# Antibody Fv variants against a zinc finger protein

Target, a zinc finger protein (possibly a single domain): MSGIVVVYELDRPAAAHTSPPGPSGAERLPRRVHAVPTAPGRPDAAGPRTLCGKDTFAMEPARWTPSEHAGAPWYPAEYASVVCPECDAVMEV

Starting Fv, numbered sequentially along each chain: VH: QVQLVQSGAEVKKPGASVKVSCKASGYTFTDHIMHWVRQAPGQGLEWMGYIDPGDGDTKYAQNFQDRVTMTRDTSISTAYMELSRLRSDDTAVYYCARVETYGGRGALAYWGQGTTVTVSS VL: DIVMSQSPSSLSASVGDRVTITCKSSQSLYDEFLGKSDLAWYQQKPGKSPKLLIYWASTRASGVPDRFSGSGSGTDFTLTISSLQPEDFATYYCQQYYGLITFGQGTKLEIK

In silico complex, binder last:
């Protein structure tokens, strides 16, 4: 069992109070990518803290699964520039 | 070399606020969570909370939730901790601290020198 | 909150002695993914900032002498100083980082 979930901190929408709705599926993009151990006894659920120690409550679980992408980094390659450096360092151990 | 350099000692009256600064150098400031820890005279260490300087996200210990504000200025690599409605039992040394890169979650390898805050009538 | 209980609160020992300090958590600190417990030990000398000695219960931090070792898993943890030196006079703290950080009350080590 991999024991890890990938989660995102998303950008805050600029449109919090006034802007028109974006196109359908106008996604909040990840601003930071974290690794999170699974909750005890729940192998597909993010636990309460990232490997870097942030609370996961407001984070979005990725549909990315490291075990489904053998040979790739633990994160989606398109988000390499926003990977949490502390999480990445721990994953390399 | 990672360094955390804090602002100088402060003397305050009850009811006032104090804002302690912590200037970081030797690493990318926005890559690492900053923790705040205090220590009353002759007492142990007490965790106050953290700030993620990348986005300003914070988490506070329950005892400080309604009185503490943590902020940062990324243009000068500086974190701040402000404690309001000070009481005499807030007299302590206040530290900023950063995790060990390979320790994960909260093993605090780098500490500021501490800022003494004295609250007295 | 996870409560950390240290013992003893203080002790005296001679140079060359083997010293043991214990720390117990109110719940398991074991991270099944990493196979490690989220526990650290710190040394603090008077007037100085804490110094990280051990993390993940048993991993020595950079620059920490071999005489310092950590052991234990789950809820029960031990810091051992195998041959006490004069410079080891300090207060020692355990700390968990499984949840929101909490510290033990400290153990003051005095050298006779």

All structures and binding outcomes here were predicted, with no experimental measurements behind them.

## 1. Heavy-chain positions 32 and 104

This mutant changed heavy-chain histidine 32 to tyrosine and glycine 104 to tryptophan. His32 had hydrogen-bonded to target Glu86, while Gly104 grazed target Leu51 and Val90. Predicted affinity was far lower than for the start, which remained the incumbent. No reliable pose emerged, but either larger ring may have crowded the interface.

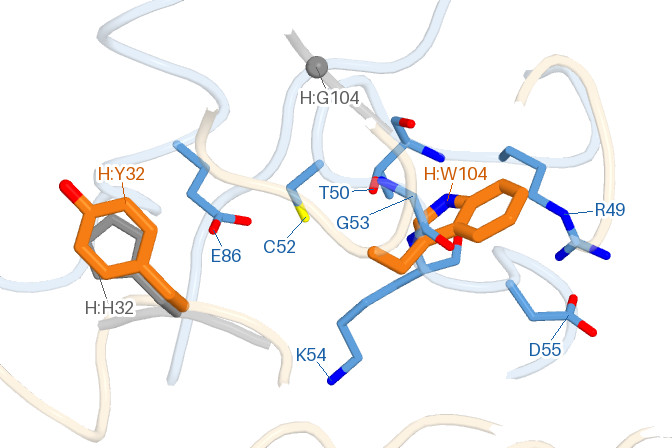
Heavy-chain histidine 32 to tyrosine and glycine 104 to tryptophan on the earlier pose (old gray, new orange), with target residues including Arg49, Lys54 and Glu86 in blue. Each close-up shows one of several predicted models, with close polar atoms joined by dashes; some don't hold up in repeat predictions, and the text doesn't count them.

## 2. Heavy-chain positions 102 and 104

The mutations were heavy-chain tyrosine 102 to isoleucine and glycine 104 to asparagine, both in CDR-H3. Tyr102 had rested against target Ala89 and Val93, with Gly104 near target Leu51 and Val90. The mutant ranked higher and became the incumbent. Both new residues touched the target only lightly, but heavy-chain Arg105 and light-chain Tyr97 gained backbone hydrogen bonds to target Arg49. These perhaps outweighed a lost bond between heavy-chain His32 and target Glu86; neither mutation could be credited alone.

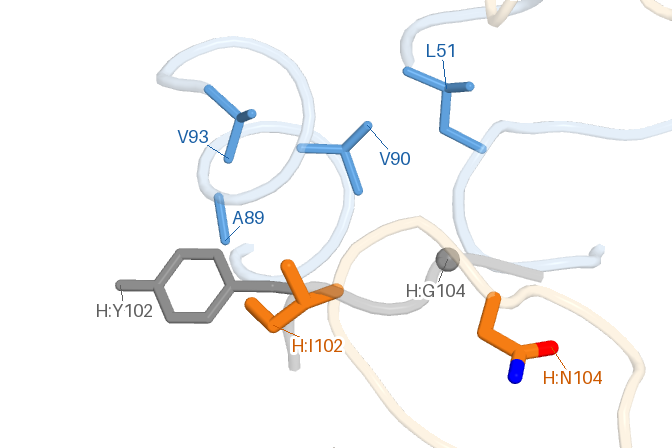
Heavy-chain tyrosine 102 to isoleucine and glycine 104 to asparagine, with target Leu51, Ala89, Val90 and Val93.

## 3. Heavy-chain position 104 and light-chain position 31

Heavy-chain asparagine 104 to valine was paired with light-chain aspartate 31 to glutamine. Asn104 had brushed target Glu86, and Asp31 lay against target Pro37. Computed binding was about level, so the incumbent stayed. Val104 made no lasting contact and Gln31 still met Pro37, consistent with a largely unaltered interface.

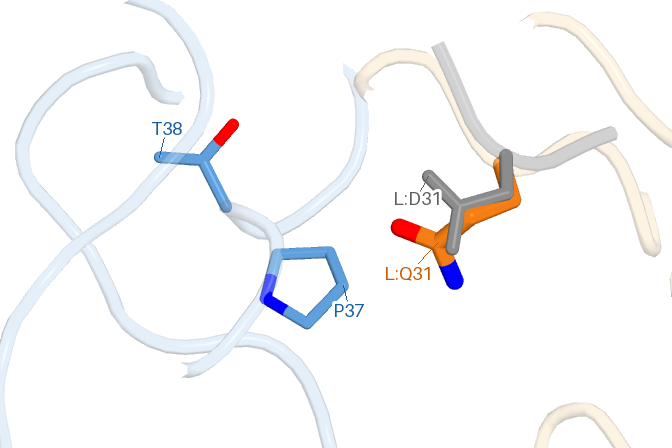
Light-chain aspartate 31 to glutamine, with target Pro37 and Thr38.

## 4. Light-chain position 33

Light-chain phenylalanine 33 to leucine replaced a CDR-L1 ring that contacted target Ile4, Pro37, Leu51 and Met91. The predicted effect was negative. Leu33 kept Pro37 and Leu51 but lost Ile4 and Met91, suggesting that it covered this hydrophobic patch less fully.

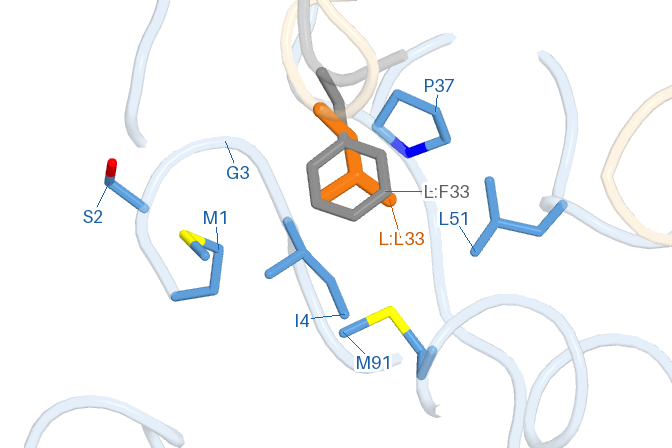
Light-chain phenylalanine 33 to leucine, with target Ile4, Pro37, Leu51 and Met91.

## 5. Light-chain positions 33 and 99

Light-chain phenylalanine 33 to leucine was combined with glycine 99 to serine in CDR-L3. Phe33 had covered the hydrophobic patch, and Gly99 made a backbone hydrogen bond to target Arg49. This mutant came out far behind in the prediction. Without a dependable pose, contacts could not explain why it fared worse than Leu33 alone.

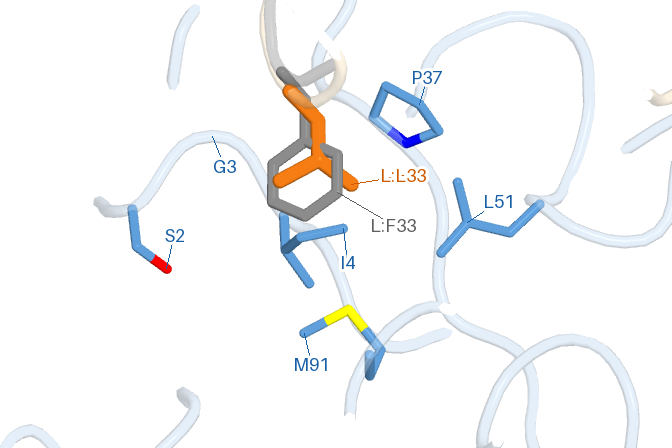
Light-chain phenylalanine 33 to leucine, near target Ile4, Pro37, Leu51 and Met91.

## 6. Light-chain position 99

Light-chain glycine 99 to serine was tested alone, at the residue whose backbone bonded to target Arg49. It ranked about level with the incumbent and was not kept. Ser99 leaned on target Pro48 instead, possibly an even trade of hydrogen bonding for packing.

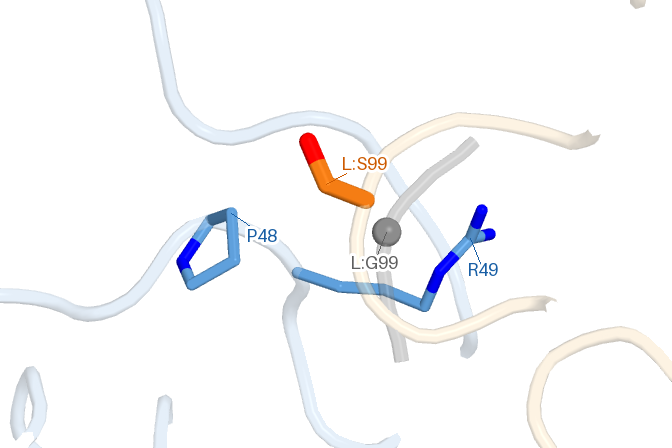
Light-chain glycine 99 to serine, with target Pro48 and Arg49.

## 7. Heavy-chain position 31 and light-chain position 33

Heavy-chain aspartate 31 to asparagine accompanied light-chain phenylalanine 33 to leucine. Asp31 had skimmed target Glu86, while Phe33 sat on the hydrophobic patch. Computed binding went down sharply. The mutant could not be placed reliably; losing the ring probably contributed, but the extra drop was unexplained.

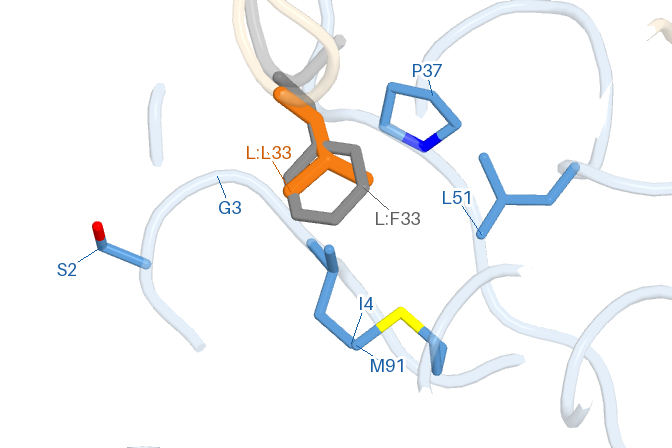
Light-chain phenylalanine 33 to leucine, beside target Ile4, Pro37, Leu51 and Met91.

## 8. Heavy-chain position 31

Heavy-chain aspartate 31 to glutamate lengthened a CDR-H1 side chain that scarcely reached target Glu86. Predicted affinity was essentially unchanged, and the incumbent stayed. Glu31 remained just as peripheral and kept the charge, which probably explained the tolerance.

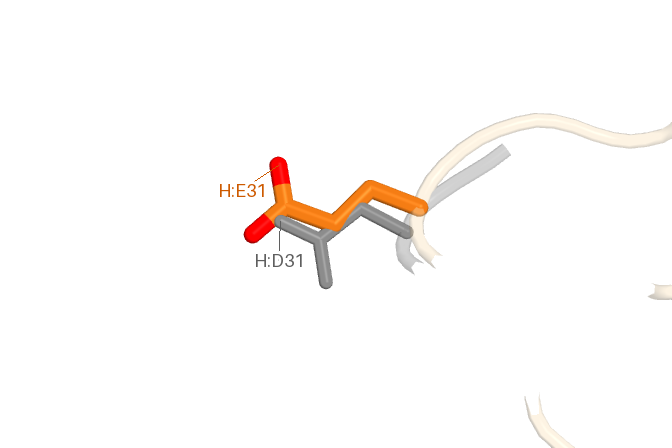
Heavy-chain aspartate 31 to glutamate, with no target residue close enough to draw.

## 9. Light-chain position 31

Light-chain aspartate 31 to leucine altered a CDR-L1 residue lying against target Pro37. The mutant came out ahead in the prediction and became the incumbent. Leu31 kept that contact. A nonpolar side chain likely suited the proline ring better than charged aspartate or polar glutamine.

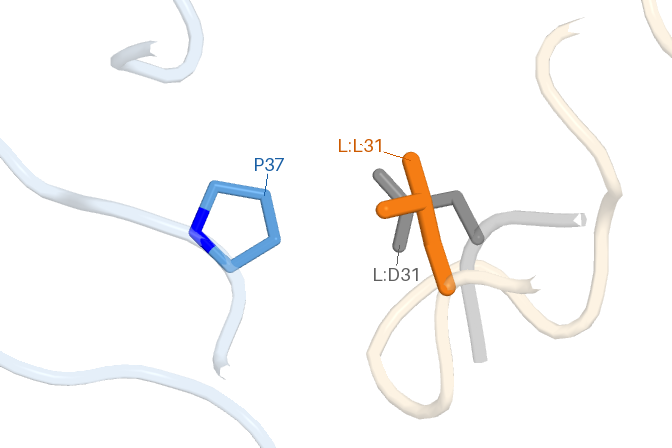
Light-chain aspartate 31 to leucine, with target Pro37.

## 10. Heavy-chain positions 50 and 57

In CDR-H2, the mutations were heavy-chain tyrosine 50 to phenylalanine and aspartate 57 to tyrosine. Tyr50 had hydrogen-bonded to the backbone of target Asp55, and Asp57 formed a salt bridge with target Lys54. The mutant ranked far lower. Phe50, lacking the hydroxyl, made only glancing contacts, while Tyr57 met Lys54 without a complementary charge. Either polar loss could have been responsible.

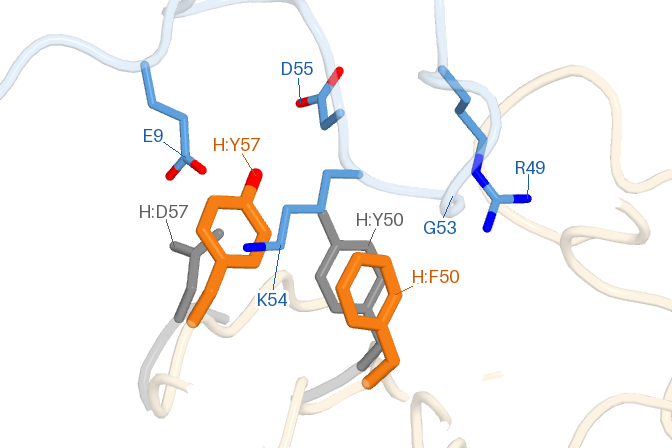
Heavy-chain tyrosine 50 to phenylalanine and aspartate 57 to tyrosine, with target Glu9, Lys54 and Asp55.

## 11. Heavy-chain position 102 and light-chain position 98

Heavy-chain isoleucine 102 to arginine came with light-chain tyrosine 98 to serine. In the incumbent, Ile102 contacted target Ala89 and Val90, and Tyr98 lay against target Pro40 and Pro48. Predicted affinity was lower. Both replacements only grazed the target, so lost nonpolar packing at either site was a plausible cause.

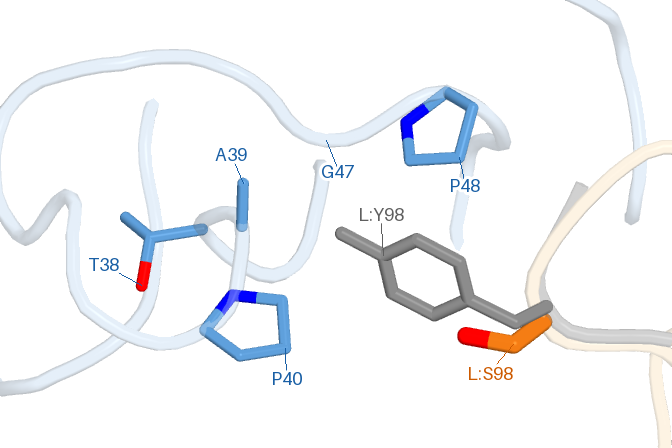
Light-chain tyrosine 98 to serine, with target Ala39, Pro40 and Pro48.

## 12. Heavy-chain positions 50 and 103

This mutant changed heavy-chain tyrosine 50 to valine and glycine 103 to asparagine. Tyr50 had bonded to the target Asp55 backbone, while Gly103 lightly touched target Leu51, Glu86 and Val90. The predicted effect was strongly negative. No trustworthy pose was available, but valine could not supply the hydroxyl, and asparagine may have strained CDR-H3.

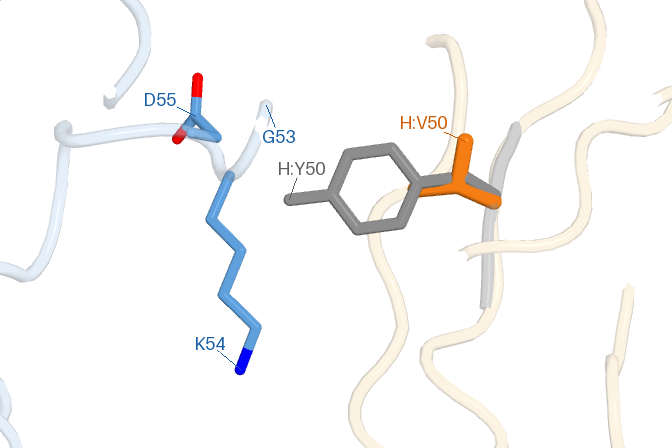
Heavy-chain tyrosine 50 to valine on the earlier pose, with target Gly53, Lys54 and Asp55.

## 13. Heavy-chain position 104 and light-chain position 99

Heavy-chain asparagine 104 to glycine was joined by light-chain glycine 99 to serine. Asn104 had no persistent contact in the incumbent, and Gly99 bonded through its backbone to target Arg49. Computed binding went up, making this the incumbent. Ser99 rested on target Pro48, Gly104 brushed target Glu86, and heavy-chain Gly103 gained a backbone hydrogen bond to that glutamate. Glycine may have let CDR-H3 settle, although neither mutation was isolated on this background.

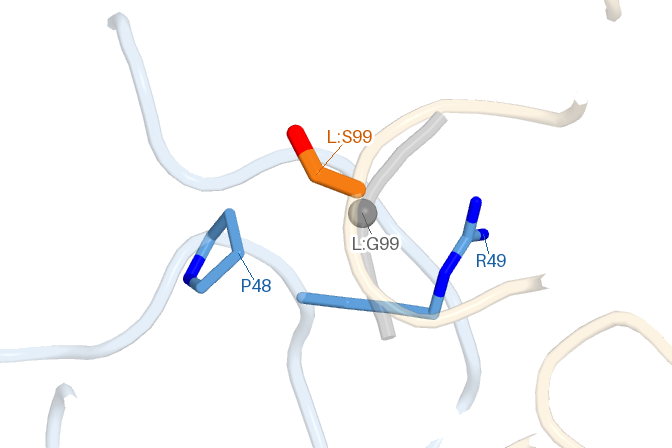
Light-chain glycine 99 to serine, beside target Pro48 and Arg49.

## 14. Heavy-chain position 105

Heavy-chain arginine 105 to tyrosine replaced a side chain that hydrogen-bonded to the backbone of target Arg49 and Thr50 and contacted target Leu51. Predicted affinity was much lower. Tyr105 lay against target Leu51, Cys52, Glu86 and Val90 without those bonds, and heavy-chain Gly103 lost its bond to Glu86. The new packing apparently could not replace arginine's hydrogen-bond donors.

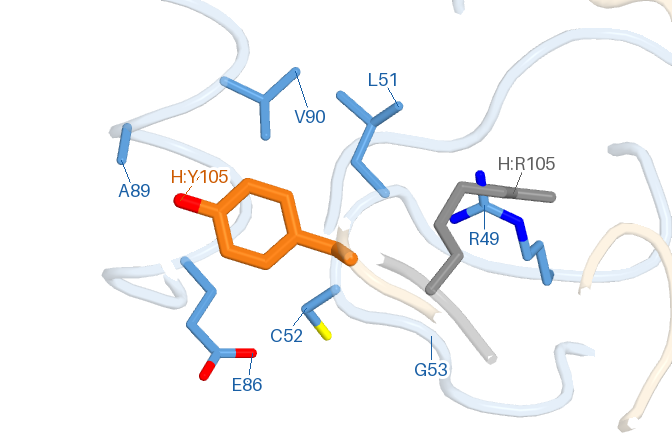
Heavy-chain arginine 105 to tyrosine, with target Arg49, Leu51, Cys52, Glu86 and Val90.

## 15. Heavy-chain position 103 and light-chain position 33

Heavy-chain glycine 103 to leucine was paired with light-chain phenylalanine 33 to leucine. Gly103 had bonded to target Glu86, and Phe33 contacted target Gly3, Ile4 and Met91. The mutant ranked lower. Leu103 exchanged the backbone bond for contact with target Val90, while Leu33 reached target Gly3, Ile4, Pro37 and Leu51 but again missed Met91. Either loss may have mattered.

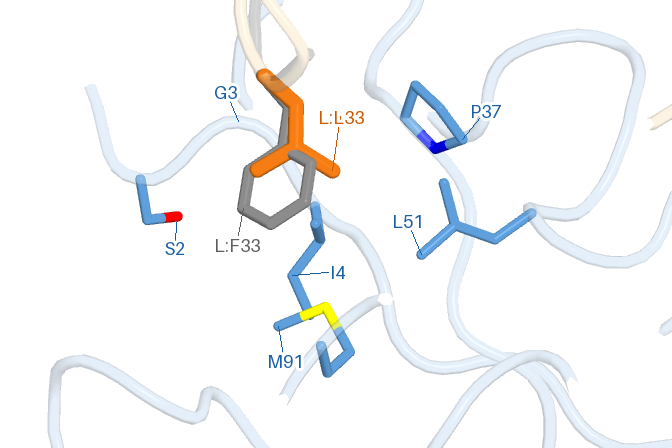
Light-chain phenylalanine 33 to leucine, with target Gly3, Ile4, Pro37, Leu51 and Met91.

## 16. Light-chain position 98

Light-chain tyrosine 98 to asparagine removed a ring that rested on target Pro48. Computed binding went down steeply. Asn98 only skimmed target Arg49, the pose shifted, and heavy-chain Ile102 lost its packing against target Glu86 and Ala89. The ring may therefore have helped orient the whole Fv.

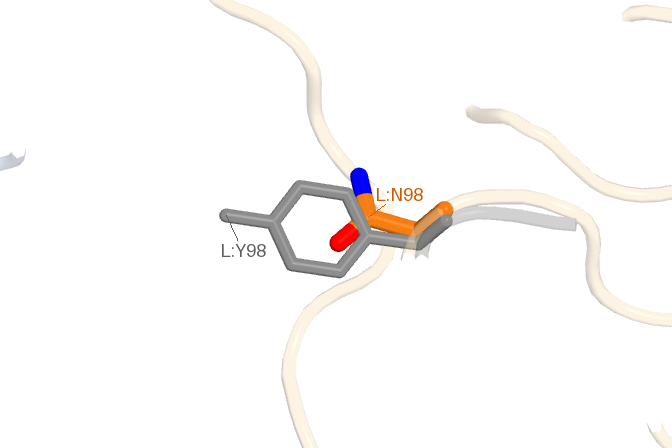
Light-chain tyrosine 98 to asparagine, with the binders overlaid and no target residue close enough to draw.

## What the predictions favored

Mutant 13 was best overall and ranked far higher than the start, with a moderately confident predicted interface. Its net mutations were heavy-chain tyrosine 102 to isoleucine, light-chain aspartate 31 to leucine and light-chain glycine 99 to serine.

Final Fv: VH: QVQLVQSGAEVKKPGASVKVSCKASGYTFTDHIMHWVRQAPGQGLEWMGYIDPGDGDTKYAQNFQDRVTMTRDTSISTAYMELSRLRSDDTAVYYCARVETIGGRGALAYWGQGTTVTVSS VL: DIVMSQSPSSLSASVGDRVTITCKSSQSLYLEFLGKSDLAWYQQKPGKSPKLLIYWASTRASGVPDRFSGSGSGTDFTLTISSLQPEDFATYYCQQYYSLITFGQGTKLEIK

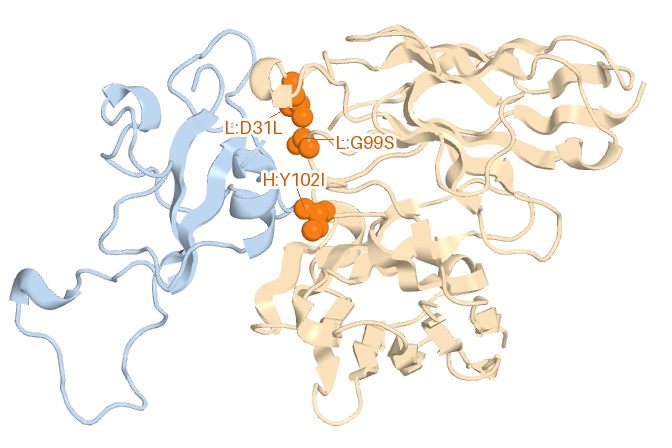
The final complex, with the target pale blue, the binder pale orange and side chains differing from the start as orange spheres.

On the heavy chain, the predictions favored specific polar contacts: Arg105 to the target backbone at Arg49 and Thr50, and probably the Tyr50 hydroxyl to the backbone of target Asp55. The top-ranked design also kept heavy-chain Asp52, Asp55 and Asp57 around target Lys54, and placed nonpolar heavy-chain Ile102 and flexible Gly103 and Gly104 beside the target helix bearing Glu86. Support for most of these came from paired mutations or modelled contacts alone.

On the light chain, they favored nonpolar packing: Leu31 on target Pro37, aromatic Phe33 by target Ile4 and Met91, and aromatic Tyr98 on target Pro48, with a small residue at position 99. They disfavored shrinking either aromatic residue or replacing heavy-chain Arg105 with tyrosine and, less certainly, removing the polar CDR-H2 contacts or enlarging heavy-chain Gly103.